Single replacements in a nanobody against a Bacillus AMP-binding enzyme

Target, an AMP-binding enzyme from Bacillus (possibly one domain of it): VKIRGFRIELGEIESRLEMHEDINETIVTVREDEESRPYICAYITANREISLDELKGFLGEKLPDYMIPAYFVKMDKLPLTKNGKVDRKALPEPDRSAGTEAQ

Starting nanobody: QVQLQESGGGLVQAGGSLRLSCAASGYTLSIVVMGWYRQAPGKEREFVAAITRRGSTAYADSVKGRFTISRDNAKNTVYLQMNSLKPEDTAVYYCAAQRGSRDDYAYWGQGTQVTVSS

Co-folded model of the target and the binder:
């Protein structure tokens, strides 16, 4: 996808997150804010609670700043359709209004 | 870059059981869902079961209660335990895998034959 003039491979972000030993699954997607501006949102499942500082720090070791997701959503499980495919339409919106590292 | 190898197929009598295995090798870190599809002669390939890395499952209605999918993450292997087999379960069973960045399965094994005789 293209965000802020950069061409971004979402799969690269997913692959880097999945290198974290405590992260089980990731889905990285692009959403739009209230002004139709694109932003990157990462959905993760993990074996333990992982702070946003740790997530951003882990990604920042290998990825340029523009590839770091604006928001991270921690999930209990990955949503699947009845046919066993990842259900992207069932992914929740991130909380963009308060207290998150996503601005 | 991901290879999937099925095993465990064969001939079994109706009412019997069989356990399929699928080992994944290569670059497996990006795989978030693994599962099984099957194809009988003259029919379209159909979904059977899927499991996420964390263990969430989905099953086709036709196999619920009879088939159980499981995985061993240390071995990058998924299993399909098939109980109470029926002749209609006869098919080539394919292991398949899905990356998180895709909304469909991208990697497929060569298939293993399951034949259920009456």
């Amino acid at each position: 996808v293209k965000i802020r003039g950069f061409r971004i491979e979402l799969g690269e972000i997913e692959s880097r997150l999945e290198m974290h030993e405590d992260i089980n699954e990731t889905i990285v997607t692009v959403r739009e804010d209230e002004e139709s501006r694109p932003y990157i949102c990462a959905y993760i499942t993990a074996n333990r609670e992982i702070s946003l500082d740790e997530l951003k720090g882990f990604l920042g070791e290998k990825l340029p700043d523009y590839m770091i997701p604006a928001y991270f959503v921690k999930m209990d499980k990955l949503p699947l359709t009845k046919n066993g495919k990842v259900d992207r339409k069932a992914l929740p919106e991130p909380d963009r209004s308060a207290g998150t590292e996503a601005q | 870059q991901v290879q999937l190898q099925e095993s465990g197929g064969g001939l079994v009598q109706a009412g019997g059981s069989l356990r399929l295995s699928c080992a994944a090798s290569g670059y497996t870190l990006s795989i978030v869902v693994m599962g099984w599809y099957r194809q009988a002669p003259g029919k379209e390939r159909e979904f059977v079961a899927a499991i996420t890395r964390r263990g969430s499952t989905a099953y086709a209605d036709s196999v619920k209660g009879r088939f159980t999918i499981s995985r061993d993450n240390a071995k990058n292997t998924v299993y399909l335990q098939m109980n109470s087999l029926k002749p209609e379960d006869t098919a080539v069973y394919y292991c398949a895998a899905q990356r998180g960045s895709r909304d469909d399965y991208a990697y497929w094994g060569q298939g293993t034959q399951v034949t259920v005789s009456s």

The site ran from the target's helical E14 and E18 across the strand around E25 to the loop from L78 to V86, with R88 just beyond. In the starting model, CDR2 lay by target N24, E25 and L80, framework residues met target K82 to G84, and CDR3 reached target K85 and R88.

All structures and binding effects here were computed rather than measured, and may be mistaken. Numbering is sequential along each chain, not by an antibody scheme, and residues belong to the nanobody unless assigned to the target. Each mutant was compared with the parent, the best design up to that point.

Mutant 1. A58V enlarged a CDR2 alanine that rested against target L80. The mutant was predicted to bind better and became the parent. The valine lay against target K82, so its extra methyl groups probably filled space beside the hydrocarbon part of that lysine.

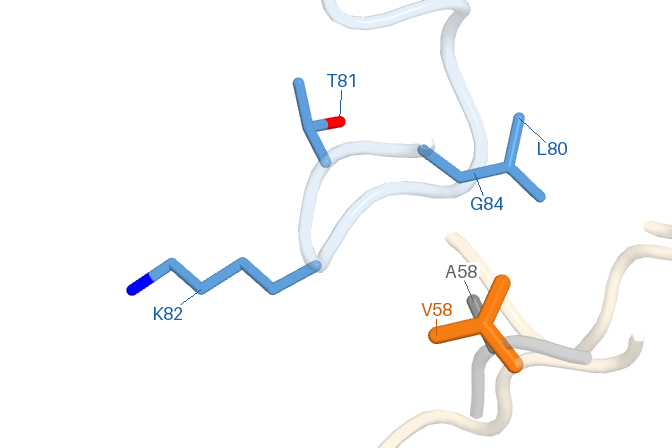
A58V with target L80, T81, K82 and G84; close-ups show the old side chain in gray, the new one in orange and target residues in blue. Here and below, any dashes link polar atoms that lie close in one sampled model; the discussion ignores those that don't recur across predictions.

Mutant 2. R53N replaced a CDR2 arginine that contacted target N24 and E25 and hydrogen-bonded to the latter through its backbone. Predicted binding was essentially unchanged, and the parent stayed. Asparagine kept the backbone bond and added one to the main chain of target N24, suggesting that arginine's length and charge were dispensable here.

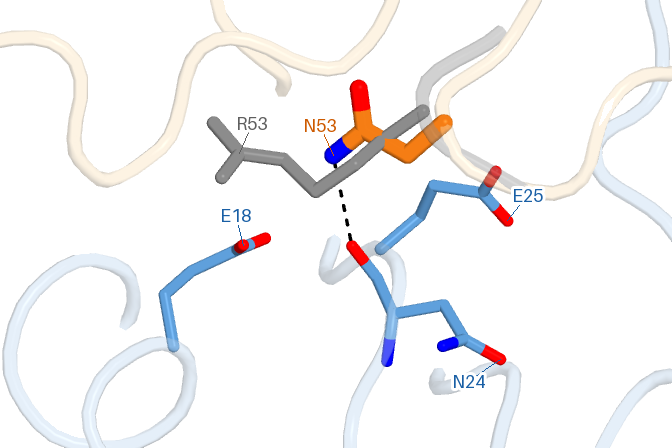
R53N with target E18, N24 and E25.

Mutant 3. A50S added a hydroxyl to the CDR2 alanine lying against target G84. This mutant was predicted to bind worse and was dropped. Serine hydrogen-bonded to the backbone of target G84, but T52 lost contact with target L78, and Y105 no longer sat against target G84. The new bond may not have repaid the cost of shedding water from a hydroxyl in a tight spot.

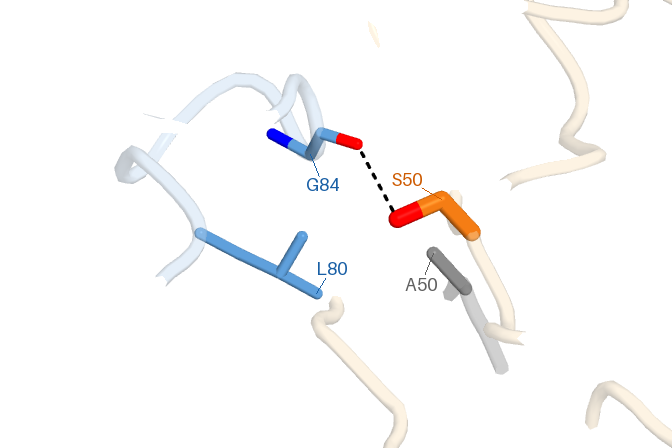
A50S with target L80 and G84.

Mutant 4. L29R put a positive charge in CDR1, where leucine had leaned on target M19. Binding was predicted to improve, and the replacement was carried forward. The arginine only grazed target E18 and M19, while the hydrogen bonds from the S30 backbone to target E18 and from T52 to target E25 disappeared. These contacts did not explain the gain, though attraction to the acidic target helix was plausible.

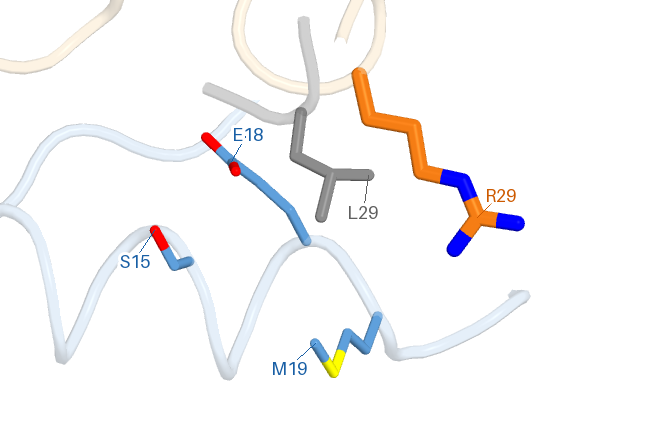
L29R with target S15, E18 and M19.

Mutant 5. V32L lengthened a CDR1 side chain in contact with target E25 and L78. The prediction was for about the same binding, so valine stayed. Leucine met the same partners, and R53 lost its contact with target N24. There was apparently room for another carbon but little to gain from it.

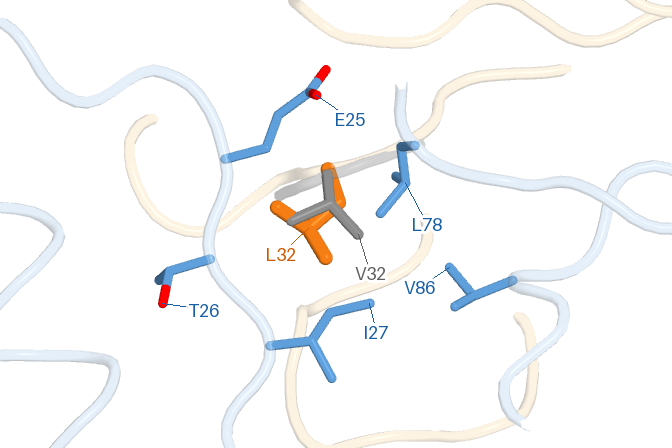
V32L with target E25, T26, I27, L78 and V86.

Mutant 6. V33F placed an aromatic ring at a CDR1 position that had only brushed target L78, L80, G84 and V86. The mutant was predicted to bind far worse and was discarded. Phenylalanine reached target L80, but V32 and T52 both came away from target L78, and R54 lost its hydrogen bond to target N24. The ring was probably too large and displaced its neighbours.

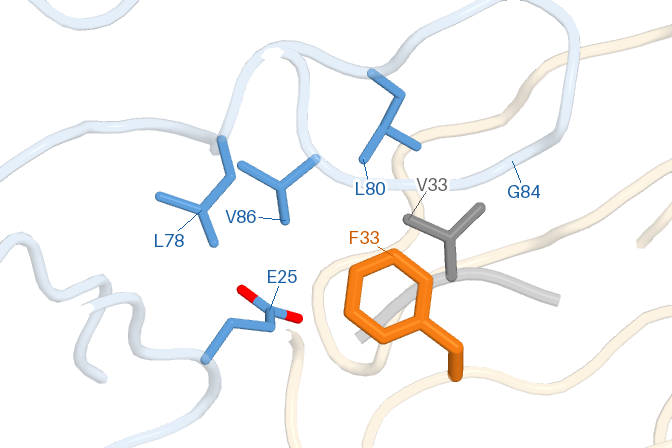
V33F with target E25, L78, L80, G84 and V86.

Mutant 7. R102L removed a CDR3 charge that had been in marginal contact with target R88. It was predicted to bind about as well as the parent and was not kept. Leucine made equally little contact, although T52 regained its hydrogen bond to target E25. Removing a possible repulsion between arginines seemed insufficient by itself.

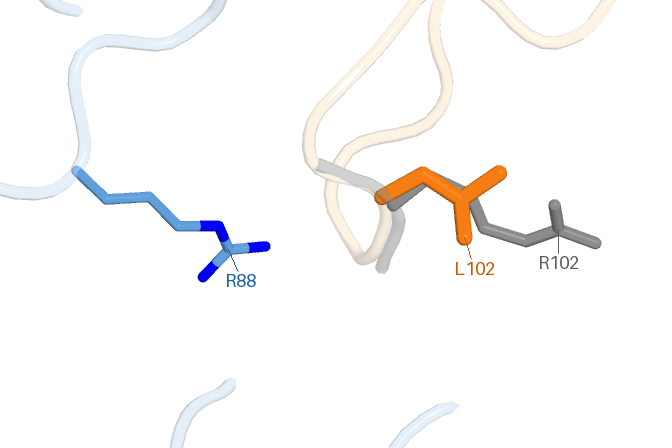
R102L with target R88.

Mutant 8. S30K replaced a CDR1 serine at the fringe of target E18. Worse binding was predicted, and serine was retained. Lysine formed no salt bridge with the glutamate; elsewhere, T52 lost contact with target L78, and D104 and Y105 sat less closely against target K85. Why those distant contacts loosened was unclear, but a nearby acid was evidently no guarantee that added positive charge would help.

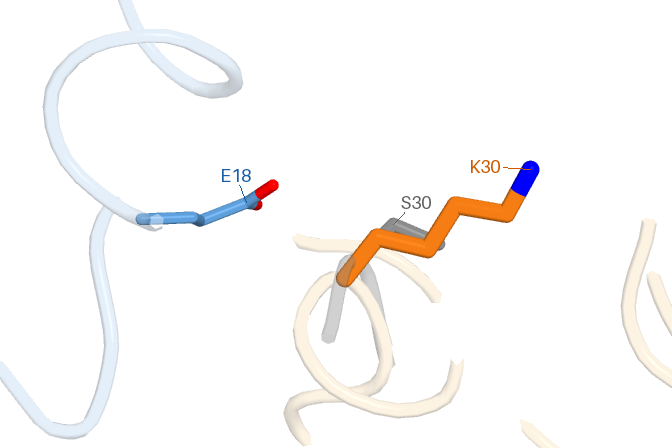
S30K with target E18.

Mutant 9. T52I exchanged a CDR2 threonine, seated against target L78 and L80, for a larger, nonpolar residue. Predicted binding was much worse, and the mutant was set aside. Isoleucine kept only the contact with target L80, and R54 lost its bond to target N24. Extra bulk probably disturbed the loop's fit. Isoleucine also lacked the hydroxyl that had bonded to target E25 in some models, though not in this parent.

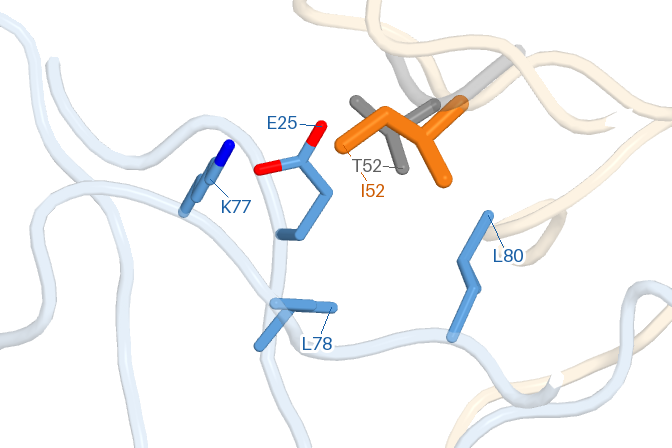
T52I with target E25, K77, L78 and L80.

Mutant 10. Y105D replaced a CDR3 tyrosine that lay over target G84 and K85 and hydrogen-bonded to the glycine's backbone. The mutant was predicted to bind much like the parent, which stayed. Aspartate found no stable partner, and D104 lost its salt bridge to target K85. Meanwhile V33 gained contact with target L80 and T52 bonded to target E25. Either these gains compensated, or the lost contacts had been worth less than they appeared.

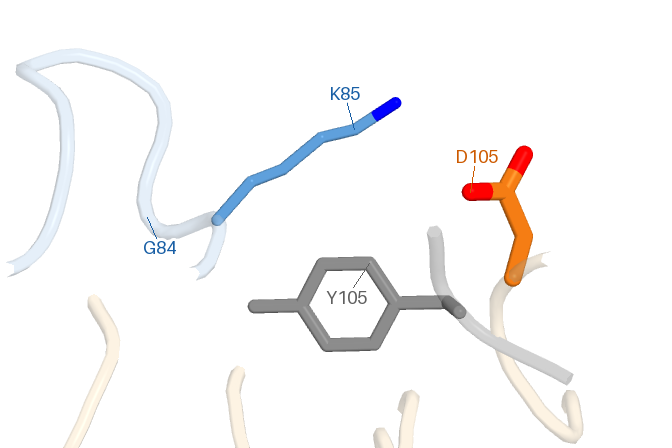
Y105D with target G84 and K85.

Mutant 11. R29Y substituted an aromatic residue for the arginine that skimmed target E18 and M19. This was predicted to bind worse, so arginine remained. Tyrosine settled against target M19, as the original leucine had, and the S30 and T52 hydrogen bonds seen with leucine returned. Both uncharged residues thus made closer contact yet fared worse, which pointed to charge as the useful property.

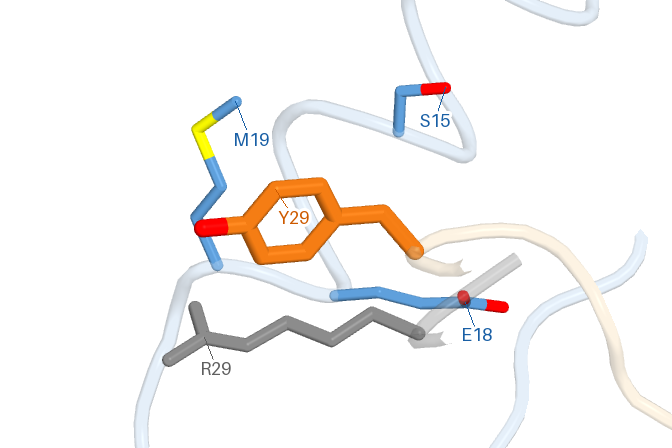
R29Y with target S15, E18 and M19.

Mutant 12. R54E reversed the charge of a well-connected CDR2 residue. The arginine had contacted target N24, E25 and T45, with hydrogen bonds to target N24, to the backbones of target A46 and D76, and from its own backbone to target E25. The mutant was predicted to bind worse and was not adopted. Glutamate instead touched target K77 and bonded to the backbone of target L78, with its charge close to target E25. Repulsion and the loss of arginine's hydrogen-bond donors were the likely causes.

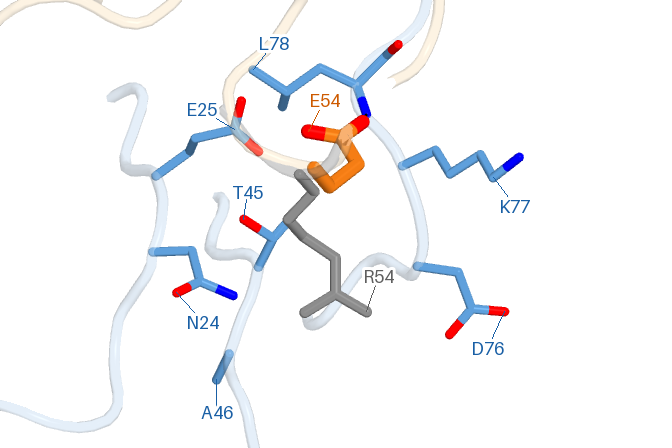
R54E with target N24, E25, T45, A46, D76, K77 and L78.

Mutant 13. R102D reversed the charge of the CDR3 arginine at the edge of target R88. Better binding was predicted, making this the new parent. The backbone of D102 hydrogen-bonded to target R88, V33 met target L80, and T52 bonded to target E25. Since neutral leucine had made no difference, negative charge near target R88 probably helped, although the salt bridge in this model came from neighbouring D103.

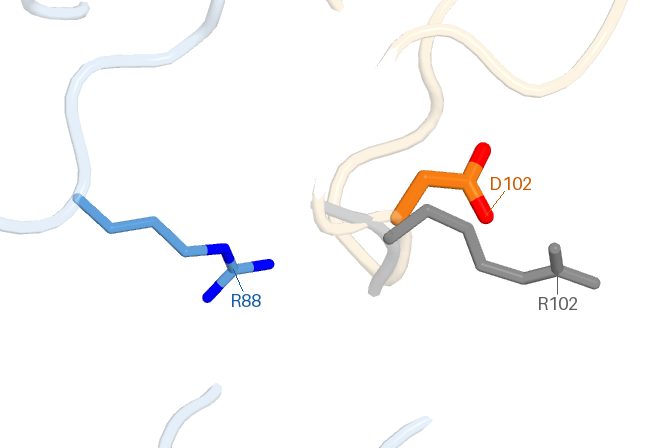
R102D with target R88.

Mutant 14. V33Y introduced a phenol ring where valine now rested on target L80. The mutant was predicted to bind far worse, and valine was kept. Tyrosine contacted target L78, L80 and V86, and CDR3 gained hydrogen bonds, but V32 and T52 again lost target L78, and R53 drew back from target N24. As with phenylalanine, the ring seemed to make its contacts at its neighbours' expense.

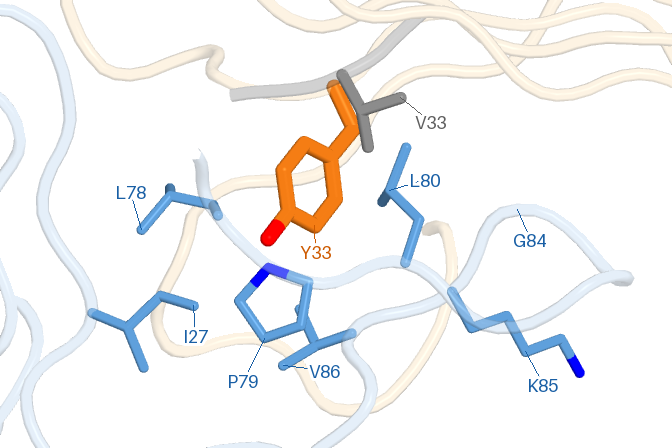
V33Y with target I27, L78, P79, L80, G84, K85 and V86.

Mutant 15. Y105F removed the hydroxyl from the tyrosine that covered target G84 and K85 and bonded to the glycine's backbone. No appreciable change in binding was predicted, and the parent stood. The ring kept its contacts without the hydrogen bond, while those of V33 with target L80, R54 with target T45 and S101 with target E14 lapsed. Together with Y105D, this suggested a tolerant position.

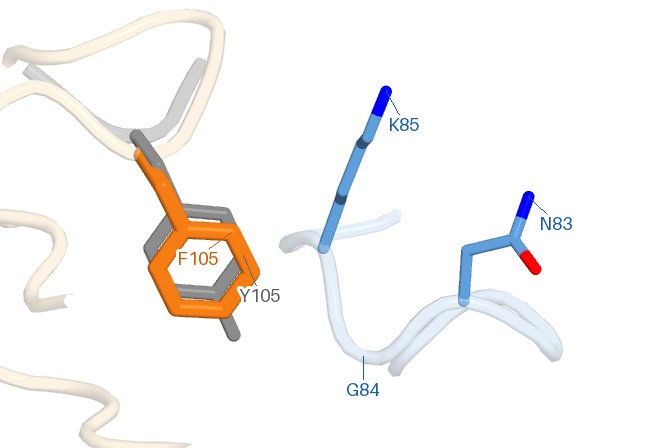
Y105F with target N83, G84 and K85.

Mutant 16. R29K changed the arginine, which in this parent lay against target E18 and hydrogen-bonded to the backbones of target E18, I23 and N24. The two were predicted to bind about equally, and arginine was retained. Lysine made only glancing contact with target E18 and M19, so the shared positive charge probably mattered more than arginine's particular bonds.

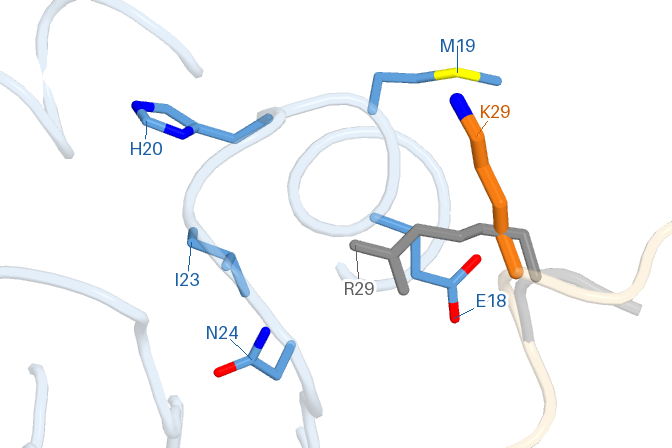
R29K with target E18, M19, H20, I23 and N24.

The best design was L29R/A58V/R102D. It was predicted to bind far better than the starting nanobody, and its interface was modelled with confidence.

Final sequence: QVQLQESGGGLVQAGGSLRLSCAASGYTRSIVVMGWYRQAPGKEREFVAAITRRGSTVYADSVKGRFTISRDNAKNTVYLQMNSLKPEDTAVYYCAAQRGSDDDYAYWGQGTQVTVSS

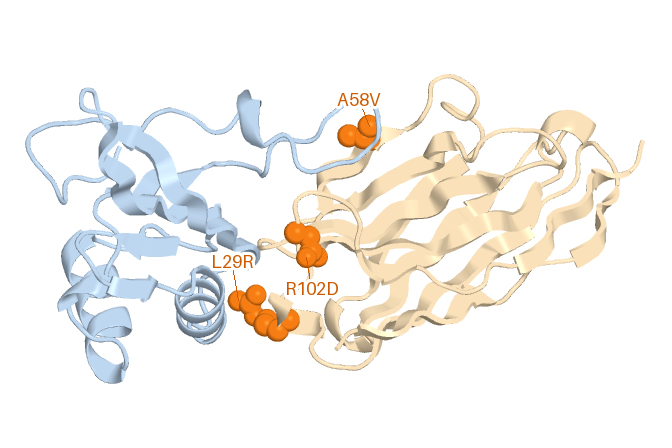
The final complex, with the target in pale blue, the nanobody in pale orange and side chains differing from the start as orange spheres.

Overall, the predictions favored a snug centre with complementary charge at its edges. Around target L78, L80 and G84, they favored compact side chains: valine at 33, alanine at 50, threonine at 52 and valine at 58, with valine or leucine at 32. At the edges, they favored arginine or lysine at 29 near target E18, arginine at 54 by target N24 and E25, and aspartate at 102 near target R88. Positions 53 and 105 tolerated the replacements tried. Y37, F47, Q98, G100, S101, D103 and D104 also carried the modelled interface but were never varied.

The replacements to avoid, by these predictions, were above all aromatic rings at 33 and isoleucine at 52, followed by serine at 50, glutamate at 54, lysine at 30 and tyrosine at 29. New contacts alone were a poor guide, and mutants that pulled T52 away from target L78 were consistently predicted to bind worse.